A glutamate on a strand of the target, a TusA family sulfurtransferase from a Thorarchaeota archaeon, meets an arginine, a serine and a phenylalanine of our starting antibody Fv.

Target sequence: MTEEQPVESLDCVGLYCPQPLFQTKQAIESIGPGEILEVLADDPAAEEDIKRFVRRVGHTFISATRLSDGTMRILIKRKEN

Starting Fv: VH: EVQLQQSGPELVKPGASVKMSCKASGYNFAIFNLHWVKQKPGQGLEWIGYIQLFIDKEKYNEKFKGKATLTSDKSSSTAYMELSSLTSEDSAVYYCARSIILKYWGQGTLVTVSA VL: DIVMTQSPATLSVTPGDRVSLSCRASQSVDNNLHWYRQKSHESPRLLIKYASTLESGIPSRFSGSGSGSDFTLSINSVEPEDVGVYYCQNTESLPLTFGSGTKLEIK

Predicted structure:
């Protein structure tokens, strides 16, 4: 299993600050330790908000990639606790 | 634990409408998409559509536009699907399932359309 | 729409056999291909996600391979409980589409 394969996907397209962050906080708890959550967002603040959150809590920020439709695909890994 | 509890079987007449429910528990209902899937007796699976619950954003398979209507009630953590103008082709089990990777499924609602 | 074609339609086997089920997409789905097993009178159960990642709680005799448009689900040693219909599913693009299924039977 590669660490880039998410087990859950959170659709935040069309949502604005602070909703992408708030929903990410809830969704990351719905997956197991070491598993990956995908977050799709088009709010420009979402990537930095989520990056700051995962670093503060101890999760891992894996990547943020802009898709062809302009959506940002963010991958984060739940800490092992 | 995540659970999707669907409403019970429906016996309905051609031309009528039916509305079924999918009640979610064990997670925050509003943040994950809910999908609906049709399975005719002894046949395969067809994706009907999904609803993104926070802003009530829906997407339908073109085959089901005008047939299916997806709604929700966040206060009761319940999603609904209404099927209109029923025919025998609508006799099927209908499932709700959570997220793009359909890991969590409801138990299904049997709809029988009989004259 | 991406058409998912599964073969064979029915596979009759003896417990202990190694089997392979095929799923072909009409266009590339990258690794956005998932496998389900549906036992009689039950809802589908996710087995393999993203072509090759085994879902938690699924026996290790199941494995998946492939990418792009050609995918295989393998069962290393079939057990009687593996009877059911196996579906592949595209999540690369909407509409989400399933294959027609492969029915696995015990002789």

That glutamate is target E8. Its strand continues through D11, with loops at either end and a nearby helix presenting Q23, Q26, A27 and S30. HC and LC mark the antibody's heavy and light chains, each numbered sequentially. Every candidate is built on the template, meaning the best design so far. All structures and binding effects here are computed, with no experimental test.

Is HC I31F with HC F54Y predicted to enhance affinity, reduce it or leave it alone?

Result: Reduce it, so the template stays. In the template, HC I31 rests against target L10, Q23, Q26 and A27, and HC F54 against L15 and Q19. The larger side chains may crowd these surfaces, but the candidate has no reliable pose to inspect.

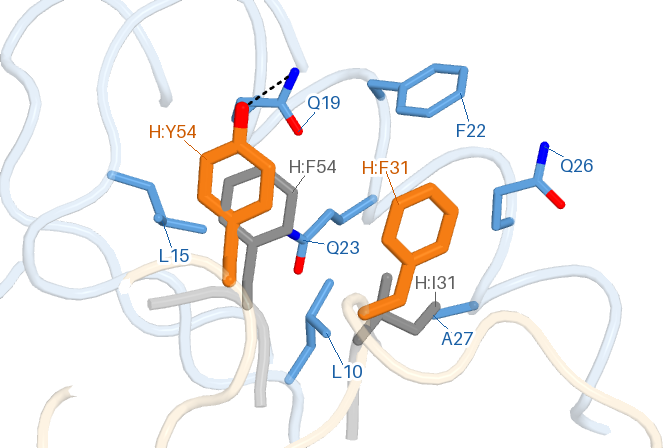
HC I31F and F54Y near target L10, L15, Q23 and A27, with old side chains gray, new ones orange and target residues blue. Throughout, dashed lines are the polar contacts of just the one model drawn; the discussion ignores those that don't recur across predictions.

How does HC Q52H with HC F54E fare in the predictions?

Result: Worse, and both are dropped. HC Q52 hydrogen-bonds to the target D11 backbone in the template, while HC F54 covers target L15. A charged glutamate plausibly suits that leucine poorly, though the new binding geometry is uncertain.

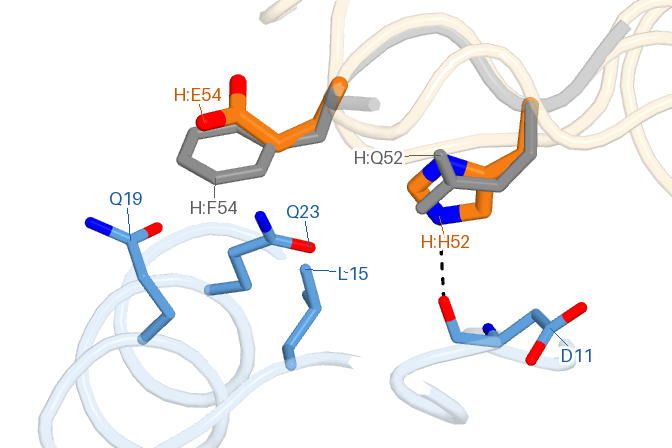
HC Q52H and F54E beside target D11, L15, Q19 and Q23.

Could HC I100L with LC N32K tighten the modeled hold?

Result: Yes, and both enter the template. In CDR-H3, HC I100 touches target S9, whereas leucine, branching farther from its backbone, spans P6, E8 and S9. LC position 32 makes no lasting contact either way. Elsewhere, LC K49 gains a salt bridge to target E35 and LC T53 a hydrogen bond to Q5, while HC Q52 leaves D11 and HC I101 loses its packing on V7. Leucine's broader fit may help, but it is not tested alone.

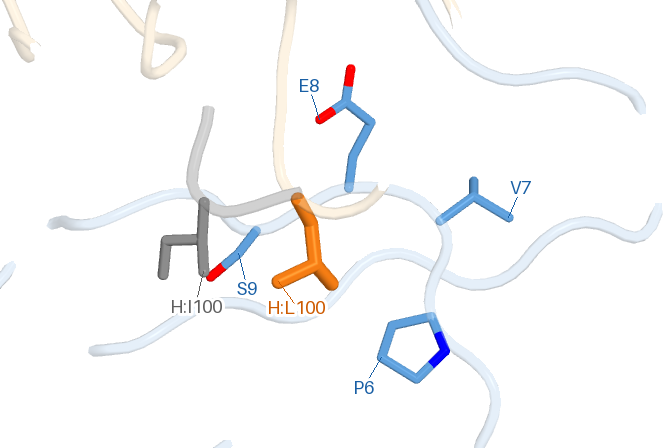
HC I100L along target P6, V7, E8 and S9.

Should we expect HC L100W to be affinity-enhancing, affinity-reducing or neutral?

Result: Strongly affinity-reducing in the model, so leucine stays. Tryptophan keeps target S9 but gives up P6 and E8, and the light chain loses contacts with target V7 and Q5. The broad ring seems unable to settle where leucine lies.

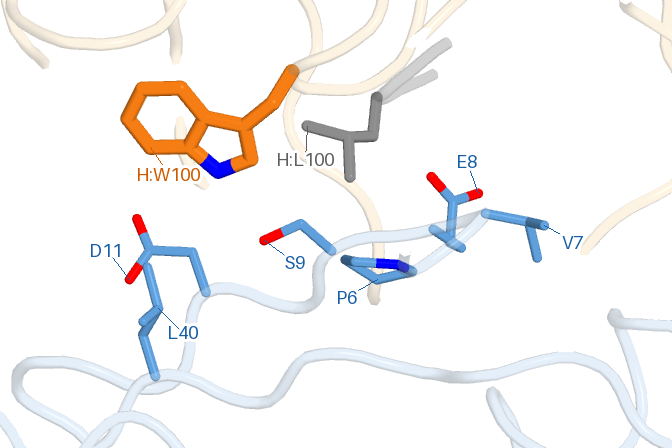
HC L100W near target P6, V7, E8 and S9.

How is HC I55K predicted to compare with the template?

Result: It fares better and is carried forward. In CDR-H2, isoleucine leans on target L15. Lysine instead lies against D11, forms a salt bridge with it and hydrogen-bonds to the D11 and V13 backbones. HC K57 surrenders its own bridge to target D11, while HC Q52 gains a hydrogen bond there. An acid flanked by backbone carbonyls appears a good home for lysine's positive tip.

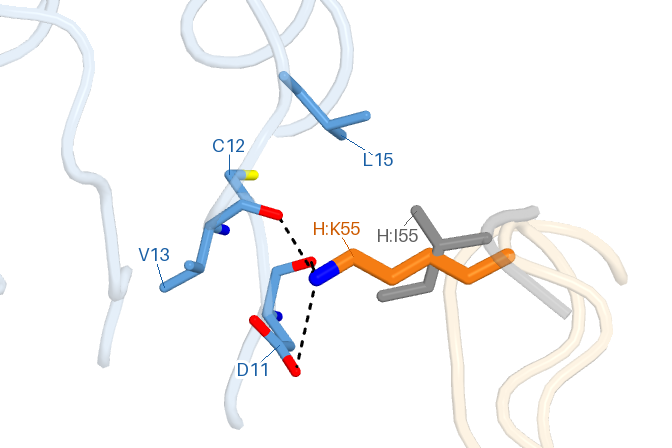
HC I55K among target D11, C12, V13 and L15.

Might HC N28Y with LC Y50E give a firmer predicted grip?

Result: No, a far looser one, and neither is kept. In the template, HC N28 hydrogen-bonds to target Q26, while LC Y50 lies against target Q5 and P6 and bonds to the P6 backbone. Replacing either could be costly, but the candidate cannot be placed confidently enough to say more.

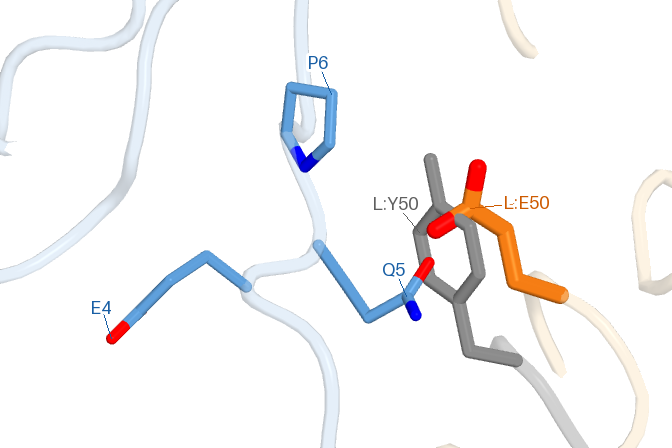
LC Y50E beside target E4, Q5 and P6.

Does HC F54L with HC S99G raise, lower or preserve computed affinity?

Result: It raises it, and both join the template. Leucine retains phenylalanine's contacts with target L15 and Q23 and exchanges Q19 for L10, plausibly a better hydrophobic match. HC position 99 only grazes target V7 and E8, before and after. HC K103 gains a salt bridge to target E35, and HC K55 loses its bond to the D11 backbone. Either substitution could account for the gain.

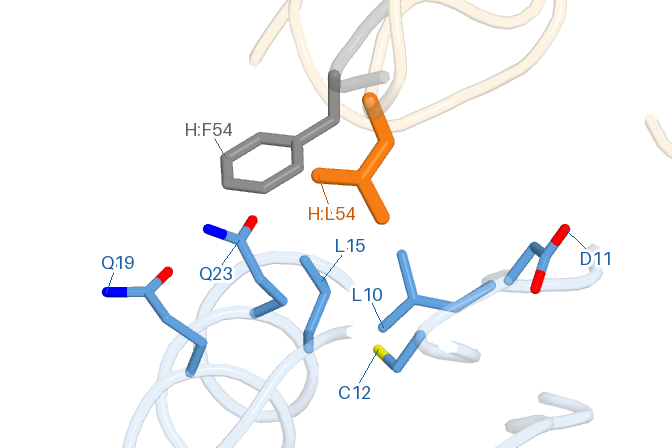
HC F54L among target L10, L15, Q19 and Q23.

How does the model rate HC R98W with HC L100S?

Result: Far worse, leaving the template unchanged. HC R98 forms a salt bridge with target E8 and bonds to the S30 backbone, while tryptophan finds no stable partner. Serine hydrogen-bonds to target E8 and touches S9, but lacks leucine's wider packing and backbone bond to V7. HC F32 also slips off the helix. Lost charge pairing and lost packing may both contribute.

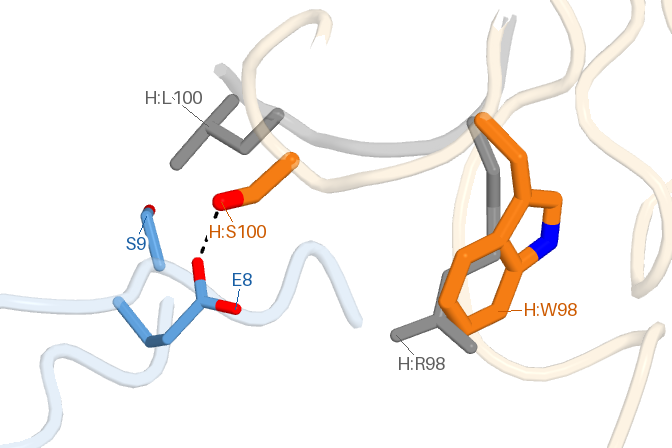
HC R98W and L100S near target E8 and S9, with the old binder overlaid on the new pose.

Is HC N33K with HC L34M expected to help affinity, hurt it or make no difference?

Result: Hurt it, so both are discarded. Neither position holds a contact with the target in either design. HC Q52 loses target D11 and HC L54 loses L10, although HC K57 regains its D11 bridge. The effect looks indirect, perhaps through loop shape.

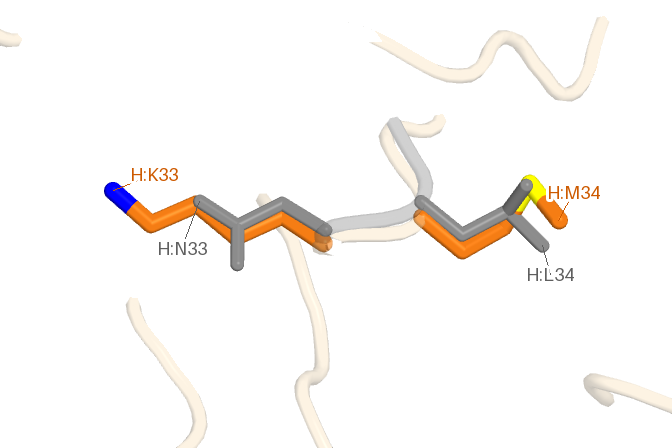
HC N33K and L34M, with no target residue close enough to draw.

Could HC I31V with LC Y50R strengthen the computed hold?

Result: No, it becomes much looser, and the template stands. The shorter valine keeps target A27 but loses Q26. Arginine keeps target Q5 but loses tyrosine's packing and hydrogen bond at P6. New contacts elsewhere, with target S30, I31 and C12, apparently fail to compensate.

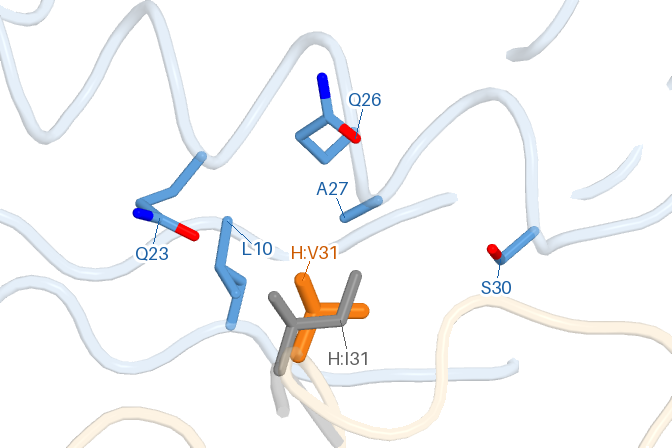
HC I31V facing target Q23, Q26, A27 and S30.

Would HC G99K with HC L100Y count as enhancing, reducing or neutral for predicted affinity?

Result: Sharply reducing, and neither goes forward. Lysine packs against target E8, which glycine only brushes. Tyrosine, like tryptophan earlier, retains just target S9, losing P6, E8 and the V7 backbone bond. The HC K103 bridge to target E35 also disappears. A large ring at HC position 100 is again a suspect.

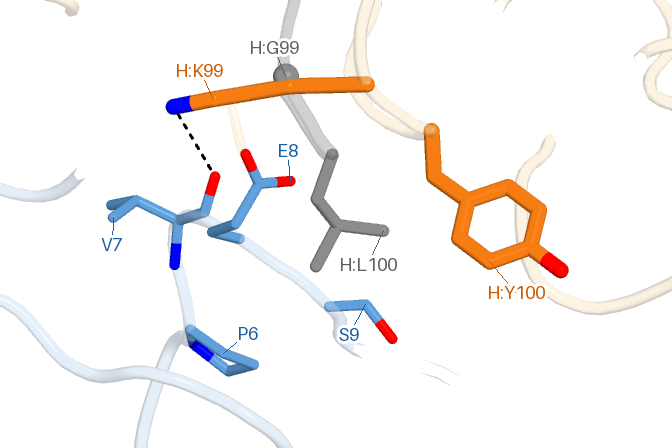
HC G99K and L100Y along target P6, V7, E8 and S9.

How does HC K55I with HC L100F perform in the model?

Result: Far worse, so the template holds. Isoleucine scarcely reaches target D11, forfeiting lysine's salt bridge and V13 backbone bond, and HC Q52 loses its D11 bond too. Phenylalanine preserves leucine's contacts. Since I55K helps on its own, reversing it probably explains part of the drop, though the ring may add a cost.

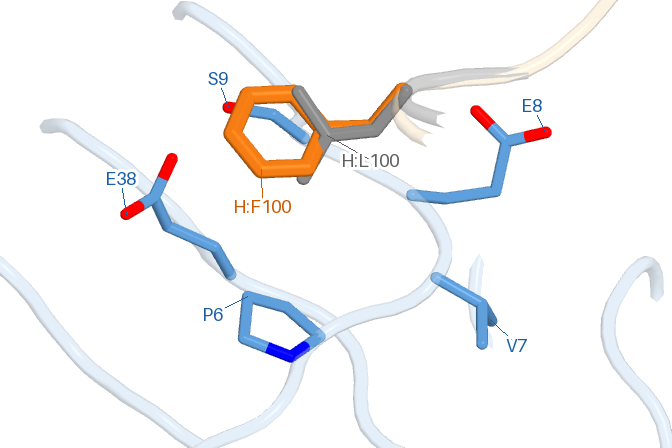
HC L100F beside target P6, V7, E8 and S9.

Can HC F32Y deliver a tighter predicted hold?

Result: No, a looser one, and phenylalanine stays. Tyrosine keeps the contacts with target E8, A27 and S30 and adds a hydrogen bond to the A27 backbone, so the contacts do not explain the loss. Possibly, stripping water from the hydroxyl costs more than the bond repays.

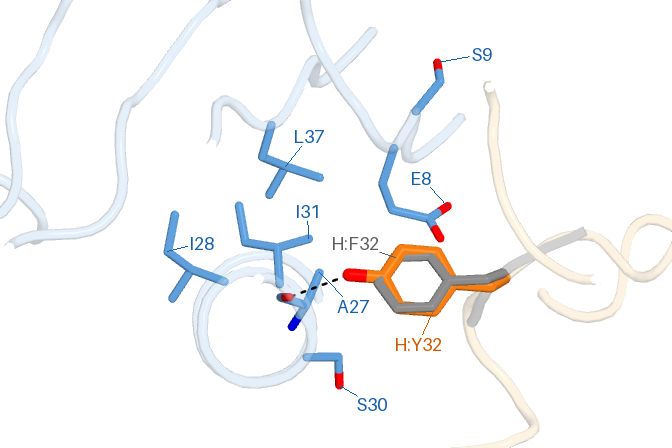
HC F32Y among target E8, A27, S30 and I31.

Is HC I31V with HC I101L a gain, a loss or neutral for modeled affinity?

Result: Roughly neutral, and the template is retained. Valine again loses target Q26. HC L101 settles against target V7, which isoleucine only skims, but HC L100 loses its backbone bond there. Tolerance of valine here suggests that LC Y50R is the costlier half of that earlier pair.

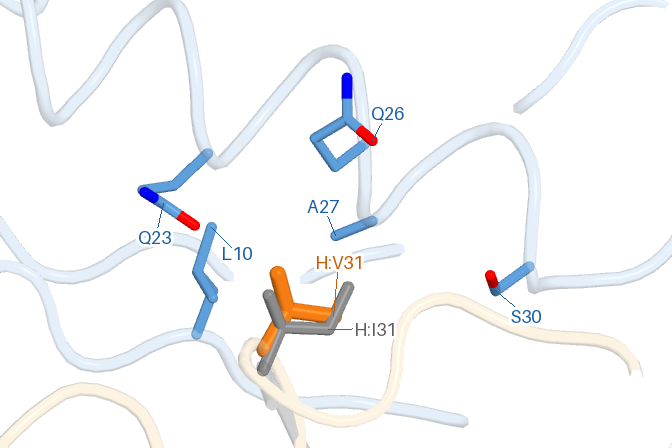
HC I31V near target L10, Q26 and A27.

How is HC G99R with HC I101V expected to fare?

Result: About equally, so neither is adopted. Unlike glycine, arginine packs against target V7, E8 and I31, bonds to the S30 backbone and bridges to E35. However, HC R98 and HC K103 lose those same bonds to S30 and E35, suggesting an exchange with little net benefit. HC position 101 remains marginal.

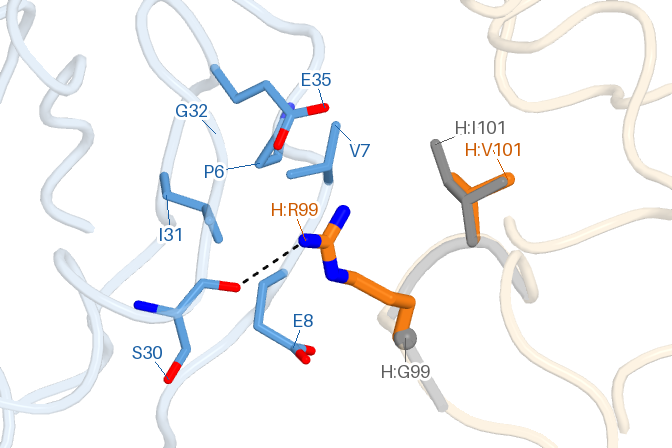
HC G99R and I101V near target V7, E8, S30, I31 and E35.

Could HC L54I with HC I101V tighten the predicted grip?

Result: No, it stays similar, and the template remains. Isoleucine keeps target L15 and Q23 but loses L10, which HC F32 picks up, perhaps in compensation. At HC position 101, either side chain only brushes target P6 and V7.

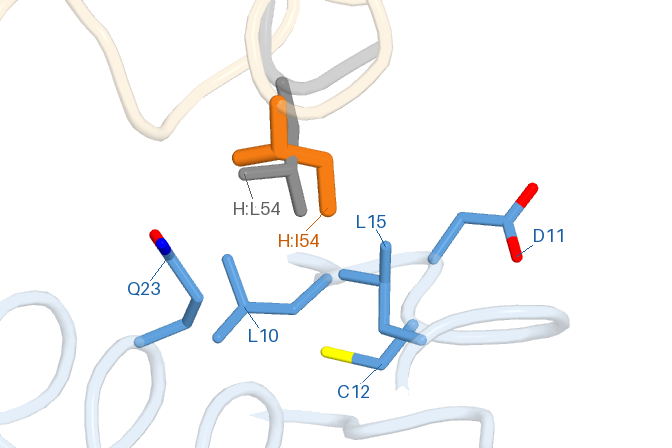
HC L54I beside target L10, L15 and Q23.

The best design overall carries HC F54L, I55K, S99G and I100L, plus LC N32K. It is predicted to be far better than the start, with a confidently modeled interface.

Final Fv: VH: EVQLQQSGPELVKPGASVKMSCKASGYNFAIFNLHWVKQKPGQGLEWIGYIQLLKDKEKYNEKFKGKATLTSDKSSSTAYMELSSLTSEDSAVYYCARGLILKYWGQGTLVTVSA VL: DIVMTQSPATLSVTPGDRVSLSCRASQSVDNKLHWYRQKSHESPRLLIKYASTLESGIPSRFSGSGSGSDFTLSINSVEPEDVGVYYCQNTESLPLTFGSGTKLEIK

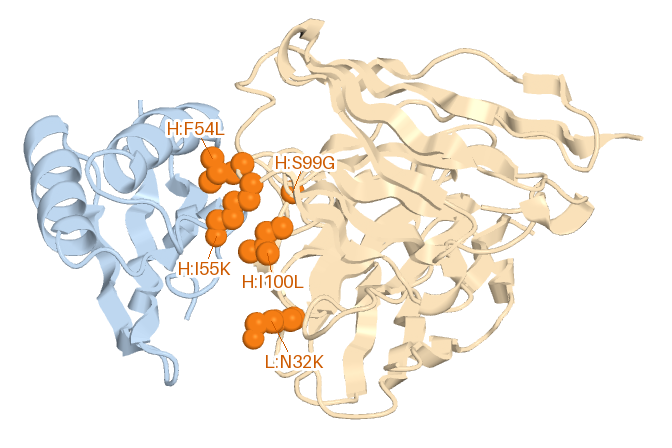
The final complex, with the target pale blue, the binder pale orange and side chains that differ from the start as orange spheres.

For this target, the predictions favor positive charges placed against its acids: HC R98 at E8, HC K55 at D11, and HC K103 and LC K49 at E35. HC K55 has the clearest support, since it helps as a lone substitution. They also favor medium-sized aliphatic side chains, with leucine at HC 100 along target P6 to S9 and leucine or isoleucine at HC 54 against L15. HC I31 and F32 cover the target helix, HC N28 bonds to its Q26, and LC Y50 supplies packing and a hydrogen bond at target P6.

HC positions 99 and 101 accept some variation. The models argue against tryptophan at HC 100 and tyrosine at HC 32 and, less directly because those substitutions come in pairs, against other rings at HC 100 or giving up HC R98 or LC Y50. An added contact is no guarantee of better predicted binding, especially when it merely takes over a neighbor's partner.